A protein surface made of strands, a helix and a loop asks a binder to do several things at once: satisfy backbone polar groups, accommodate charged side chains and cover nonpolar ones. Each polar group removed from water carries a cost unless it finds a new partner. Such a site, on a STAS/SEC14 domain-containing protein from Gammaproteobacteria, was the subject of this nanobody series. All structures and binding effects were computed, and none of the binders was made or assayed.

Target sequence: MTDFIAHGKFSVTPYGEVLLCEIQGAWNKEGSELLIEELKSLVQGFAGKKWARVMDMQSWELSTPDAISLMTDFSAWEDQHGCVLRCYIGLNPIQQQLLEMKYQHSHKPQHFSHTDTALTYAKQFLQRL

Starting nanobody: AVQLQASGGGFVQPGGSLRLSCAASGFTNSSFALGWFRQAPGKEREFVSYIHWGTGKTYYADSVKGRFTISRDNSKNTVYLQMNSLRAEDTATYYCAKFKWFSVYLGEGDADYWGQGTQVTVSS

Structure prediction before any mutation:
Amino acid sequence: MTDFIAHGKFSVTPYGEVLLCEIQGAWNKEGSELLIEELKSLVQGFAGKKWARVMDMQSWELSTPDAISLMTDFSAWEDQHGCVLRCYIGLNPIQQQLLEMKYQHSHKPQHFSHTDTALTYAKQFLQRL
Amino acid sequence: AVQLQASGGGFVQPGGSLRLSCAASGFTNSSFALGWFRQAPGKEREFVSYIHWGTGKTYYADSVKGRFTISRDNSKNTVYLQMNSLRAEDTATYYCAKFKWFSVYLGEGDADYWGQGTQVTVSS
């Protein structure tokens, strides 16, 4: 049994019900748990309103298989707790295709070249609901 | 712009206590951490403690666990470091720092803003 130190750096910035998540570096399960904890805490404050996650992956390097699985499992929780949109910045076409396969039973991920464009899109998306 | 104002340093006998304050301005609704580093003469700057602003989670270097407590006051935009059971080896200039990133361990290179140092001297 090996105790692992959490790896992965993140910043979460709420813009109303749009959560901008900026991530950096290599990630393990323990690091992903910290990000999930932060997101759940913020979502609790939305009091059942619909919300969107914007993921800036431009400084992301990689995630371990169990970190990836944890985030996939978390997306089911998000869907049950009002998440209606996920936007991504910085994924290449192969990564985008893999992500779309992971979310084939949920909201189709939306891909952007720039964070400001993704934030504007997400805010407008929520306003039209 | 972010500005950090550290205060509360001084002279204290071994076993004594001091409370450092770091007043912060220029930030709003961001997930970030505030913390303390220290540097003794002739040594590299070392991590002491940090607190995640949004959740209040705290982290400590092993050398200060059980003796130092970091806390925040959101109404005053201030982070405190309560230092108890002080030892001669705690003598250092203490620096407040702000980090864009949240992580279990944040190094000197992860800080994006630094405050002025405040001197802590523990001596007979």

Each mutant was compared with the template, the best design up to that point. The swaps fell in the nanobody's binding loops, CDR1, CDR2 and CDR3.

## Mutant 1: N29G

The CDR1 swap N29G ranked lower than the starting design. Glycine removed an amide side chain and allowed more backbone freedom, but neither nanobody could be placed reliably on the target, so no contact explained the result.

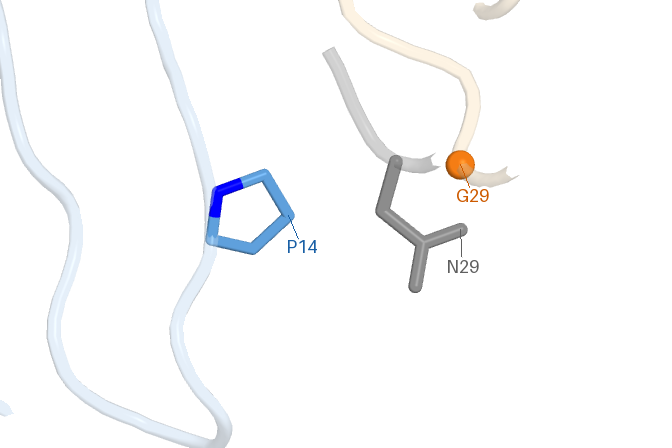
The N29G swap near target Pro14, with the old side chain in gray, the new residue in orange and the target in blue. Here and below, any dashes link polar atoms that lie close in one sampled model; a bond that most other predictions lack is treated as absent in the text.

## Mutant 2: H52Y/W101L/V104M

With H52Y in CDR2 and W101L/V104M in CDR3, predicted binding was reduced. The swaps introduced a phenol, exchanged an indole for a smaller aliphatic group and lengthened a nonpolar side chain. The binding mode remained uncertain, and their effects could not be separated.

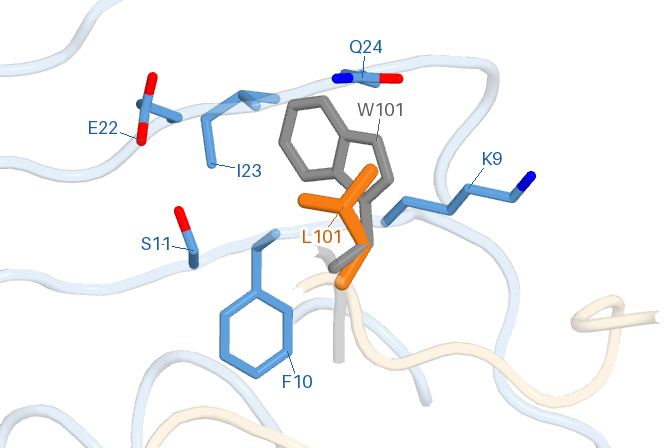
W101L with target Lys9, Phe10, Ser11, Glu22, Ile23 and Gln24.

## Mutant 3: D110W

D110W, in CDR3, was expected to give a weaker binder. A small carboxylate became a bulky, neutral ring system, but without a dependable complex it was unclear whether charge or size mattered.

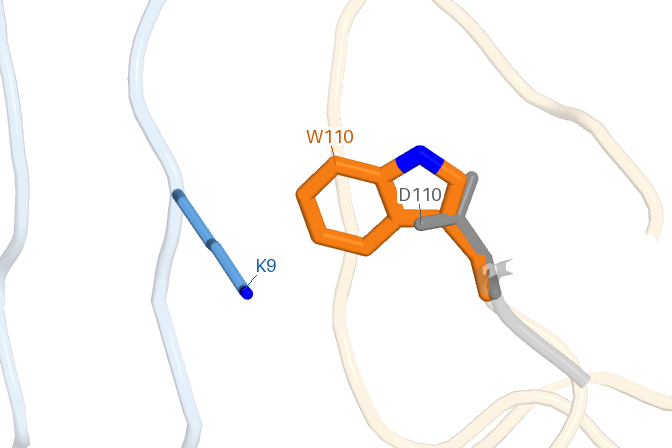
D110W near target Lys9, with the old binder overlaid on the new pose.

## Mutant 4: V104Y

The CDR3 swap V104Y left the nanobody less likely to bind, by the model. Replacing compact valine with a long aromatic side chain did not settle the nanobody on the target, and the cause of the decline was unresolved.

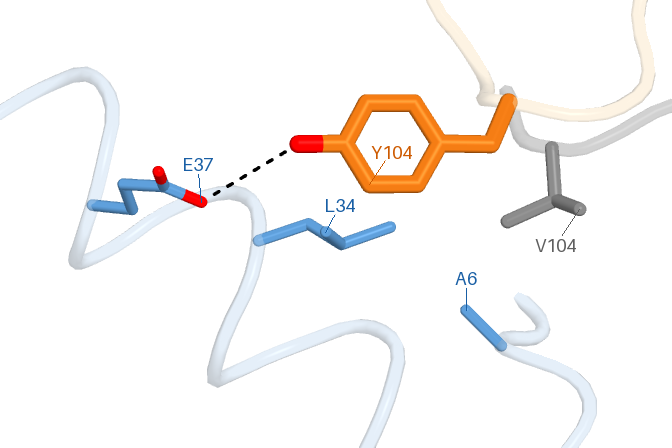
V104Y with target Ala6, Leu34 and Glu37.

## Mutant 5: W101E

W101E, also in CDR3, ranked lower. Glutamate put a negative charge in place of a broad aromatic face, though there were again no trustworthy contacts to compare. The starting design remained the template.

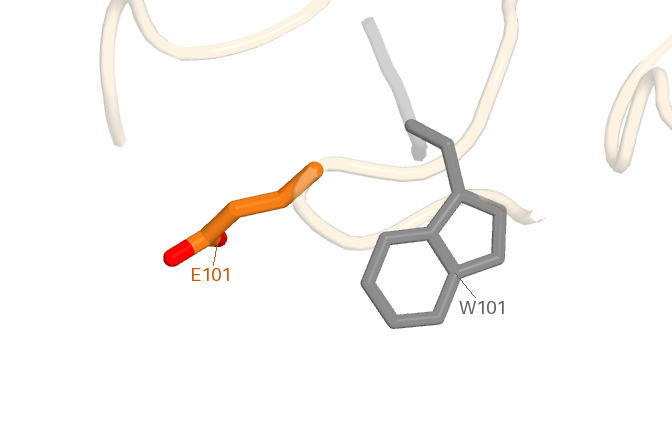
W101E, with the old binder overlaid on the new pose and no target residue near enough to draw.

## Mutant 6: G54S

Predicted binding was greatly improved by G54S in CDR2. For the first time the nanobody took a well-defined position, in which its Ser54 hydrogen-bonded to Glu38 on the target helix. A hydroxyl is a good donor to a carboxylate, and serine also restricts the backbone more than glycine does; either effect may have helped to seat the loop. This mutant became the template.

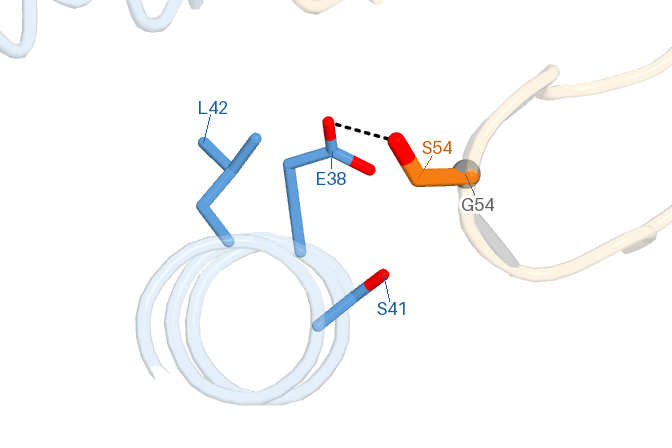
G54S with target Glu38, Ser41 and Leu42, the old binder overlaid on the new pose.

## Mutant 7: K57R

The CDR2 mutant K57R was expected to be a stronger binder. Lysine had rested against target Leu34, and arginine kept that contact while adding a salt bridge to target Glu37. Because the charge was the same, the gain probably came from the reach and hydrogen-bonding geometry of the guanidinium group. Binder Ser54 also acquired a backbone hydrogen bond with target Ser41. K57R was carried forward.

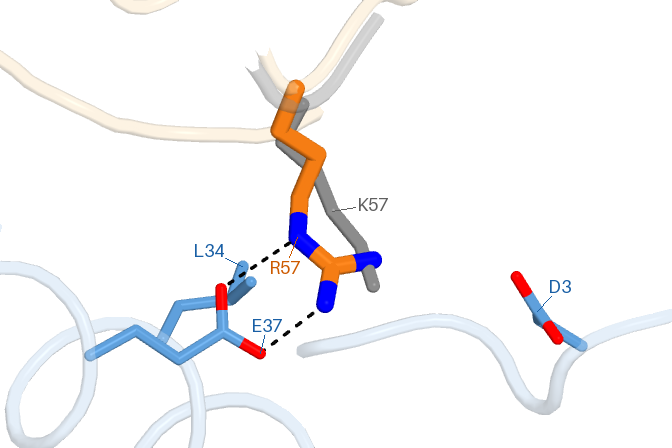
K57R with target Asp3, Leu34 and Glu37.

## Mutant 8: V104A

V104A, in CDR3, ranked far lower than the template. Little changed locally: valine had grazed target Ala6, and alanine grazed target Ala6 and Leu34. Farther away, binder Asn29 and Ser31 lost their packing against target Pro14 and Leu42, respectively, and binder Ser54 lost its backbone hydrogen bond with target Ser41. This suggested a shift in how the whole nanobody sat.

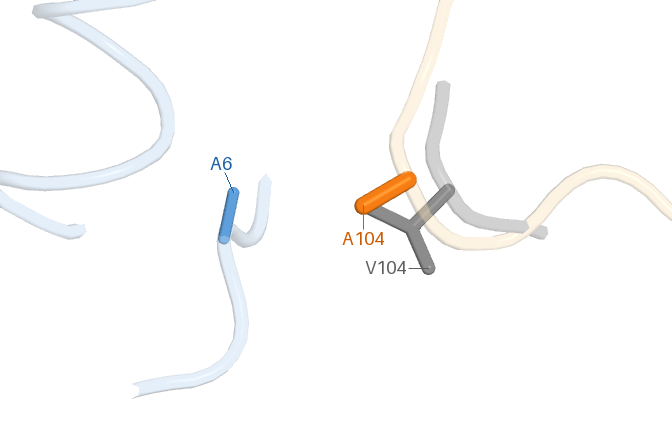
V104A beside target Ala6.

## Mutant 9: W101Y

The CDR3 swap W101Y sharply reduced predicted binding. Tryptophan had spread across target strand residues Lys9, Phe10, Ser11, Glu22 and Gln24. Tyrosine added a hydrogen bond to Gln24 but no longer covered Lys9 or Glu22. Although binder Phe102 gained contact with target Leu34, the distant contacts lost with V104A disappeared here too. The breadth of the indole appeared to be worth more than the new hydrogen bond.

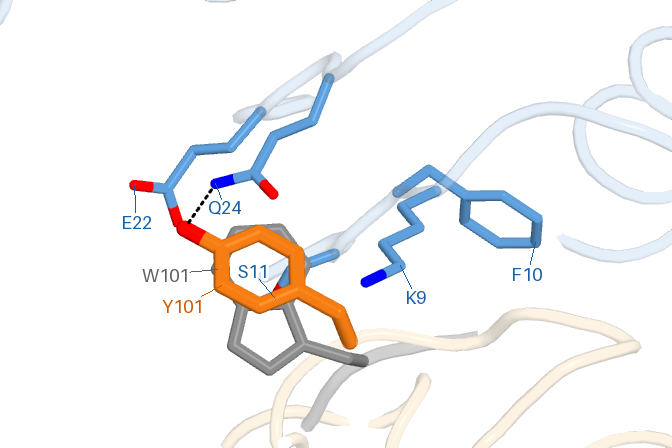
W101Y with target Lys9, Phe10, Ser11, Glu22 and Gln24.

## Mutant 10: S31P/K100F/S103P

Combining S31P in CDR1 with K100F/S103P in CDR3 made binding much less likely, by the model, and the complex was no longer well defined. In the template, binder Ser31 hydrogen-bonded to target Glu38 and the backbone of target Val12. Binder Lys100 formed a salt bridge with target Glu22, and binder Ser103 lay against target Lys9.

Proline has neither a hydroxyl nor a backbone NH, and phenylalanine cannot form a salt bridge. Any of the swaps could therefore have contributed.

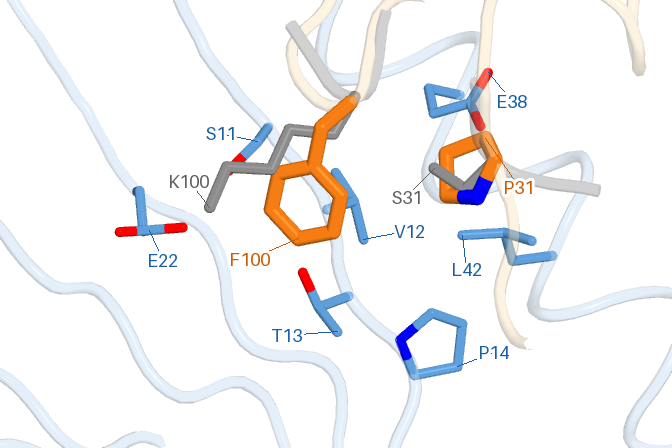
S31P/K100F near target Ser11, Val12, Glu22, Glu38 and Leu42, with the mutant overlaid on the template's pose.

## Mutant 11: N29S/F102L/V104A

N29S in CDR1, together with F102L/V104A in CDR3, ranked higher. Binder Leu102 preserved what phenylalanine had provided: a main-chain hydrogen bond with the backbone of target Phe10, and packing against target Phe10 and Glu38. Binder Ser29 only skimmed target Val12 and Pro14, whereas asparagine had packed against Pro14. Binder Ala104 made marginal contact with target Ala6 and Leu34.

These contacts did not account for the gain. Since V104A alone had been strongly unfavorable, its effect seemed to be altered or outweighed by the accompanying swaps. All three entered the template.

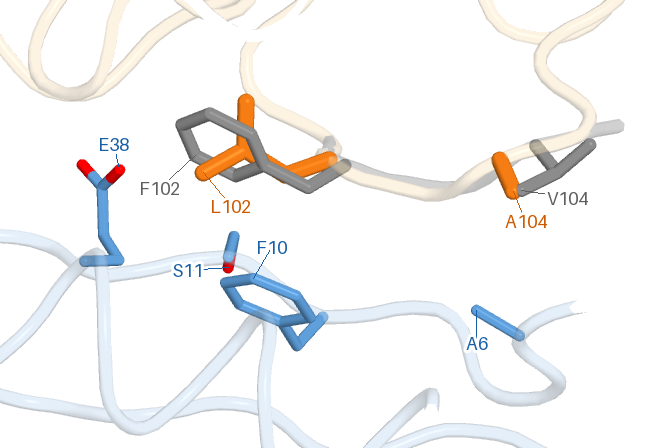
F102L/V104A with target Ala6, Phe10, Ser11 and Glu38.

## Mutant 12: Y59W/A104V/D110S

A much weaker binder was expected from Y59W in CDR2 plus A104V/D110S in CDR3. Packing actually increased, as binder Trp59 and Val104 made fuller contact with target Leu34 and Ala6, respectively. However, the salt bridge from binder Asp110 to target Lys9 gave way to a hydrogen bond from neutral serine. Loss of the charge pair was a plausible cause, although D110S was not examined alone.

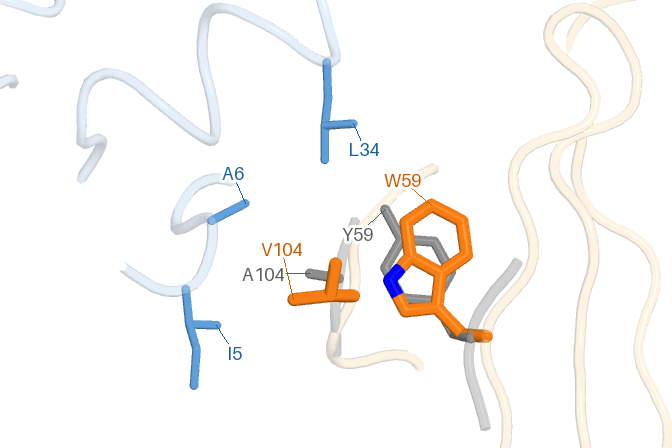
Y59W/A104V with target Ile5, Ala6 and Leu34.

## Mutant 13: R57Y

With R57Y in CDR2, the nanobody ranked far lower. Tyrosine retained the contact with target Leu34 but gave up the salt bridge to target Glu37, and closer packing of binder Ala104 against target Ala6 did not compensate. Lysine, arginine and tyrosine had all reached Leu34, but only arginine paired with Glu37, which probably explained its advantage.

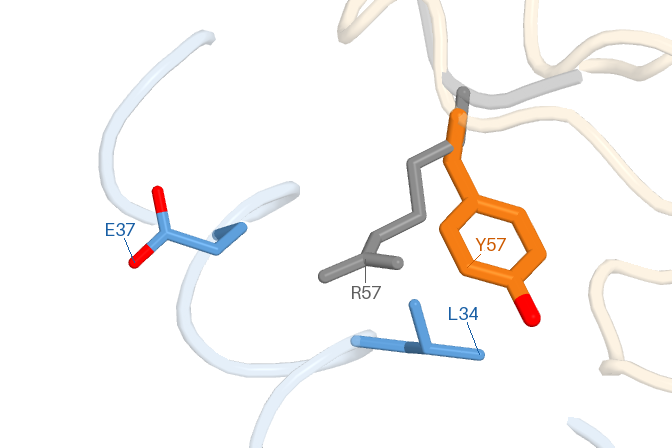
R57Y with target Leu34 and Glu37.

## Mutant 14: S31Y/S54N/R57K

Predicted binding was reduced by S31Y in CDR1 combined with S54N/R57K in CDR2. Binder Tyr31 lay against target Val12, Pro14 and Leu42 but lacked serine's hydrogen bonds to target Val12 and Glu38. Binder Asn54 still hydrogen-bonded to target Glu38 and Ser41, while the return to lysine removed the salt bridge to target Glu37.

Elsewhere, binder Thr55 gained contact with target Glu38, and binder Lys100 lost its packing against target Ser11. The earlier lysine-arginine comparison suggested that R57K contributed to the decline; the roles of the other swaps were uncertain.

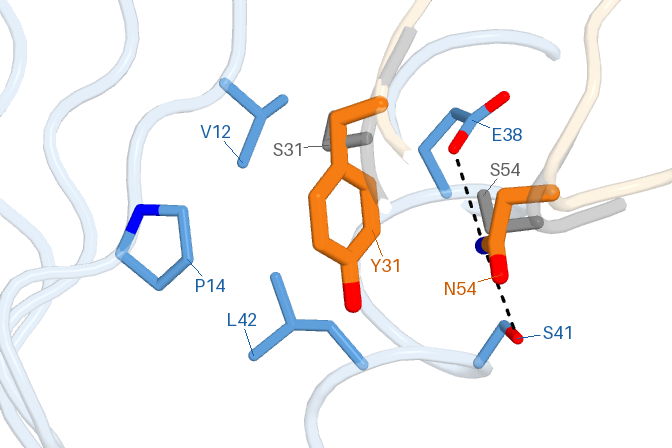
S31Y/S54N with target Val12, Pro14, Glu38, Ser41 and Leu42.

## Mutant 15: L102W

The CDR3 mutant L102W was far less likely to bind, by the model, and could not be positioned reliably. Leucine had contacted both Phe10 on the target strand and Glu38 on the target helix, as phenylalanine had before it. The larger indole may not have fitted there without disrupting the backbone hydrogen bond to Phe10. The swap was not retained.

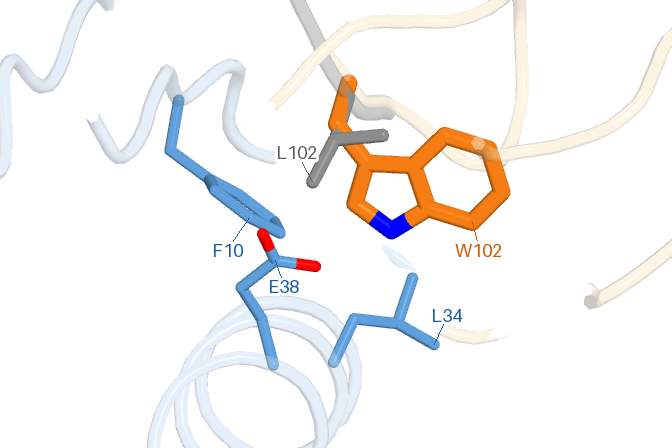
L102W with target Phe10, Leu34 and Glu38.

## Overall result and design guidance

The best design was mutant 11, which differed from the start by N29S/G54S/K57R/F102L/V104A. It ranked far higher than the starting nanobody and had a confidently predicted interface.

Final sequence: AVQLQASGGGFVQPGGSLRLSCAASGFTSSSFALGWFRQAPGKEREFVSYIHWSTGRTYYADSVKGRFTISRDNSKNTVYLQMNSLRAEDTATYYCAKFKWLSAYLGEGDADYWGQGTQVTVSS

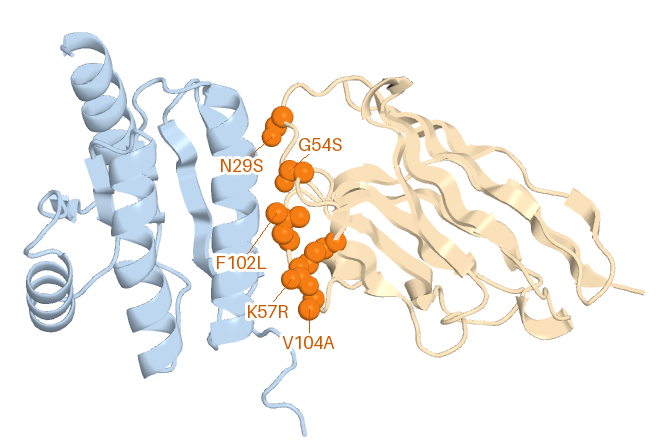
The final complex, with the target in pale blue, the binder in pale orange and the side chains that differ from the start as orange spheres.

Along the target helix, the predictions favored hydrogen-bond donors and a well-placed positive charge. Binder Ser31 and Ser54 both engaged target Glu38, while binder Arg57 lay against target Leu34 and paired with target Glu37, which binder Thr55 also contacted. Single swaps supported serine over glycine at position 54, and arginine over lysine or tyrosine at 57.

Along the target strands, they favored a broad aromatic at binder position 101 and a moderately sized hydrophobic residue at 102, its backbone bonded to target Phe10. Complementary charges accompanied this core, with binder Lys100 facing target Glu22 and binder Asp110 facing target Lys9. Binder Ser103 also touched Lys9, and binder Tyr105 covered target loop residues His7 and Gly8, hydrogen-bonding to the Gly8 backbone.

The predictions argued against smaller side chains at binder position 101, tryptophan at 102, and combinations that traded hydrogen bonds or salt bridges for prolines or aromatic bulk. Position 104 made little contact and offered no simple rule. Overall, they favored keeping the polar partners of target Lys9, Glu22, Glu37 and Glu38 over adding nonpolar contact at their expense.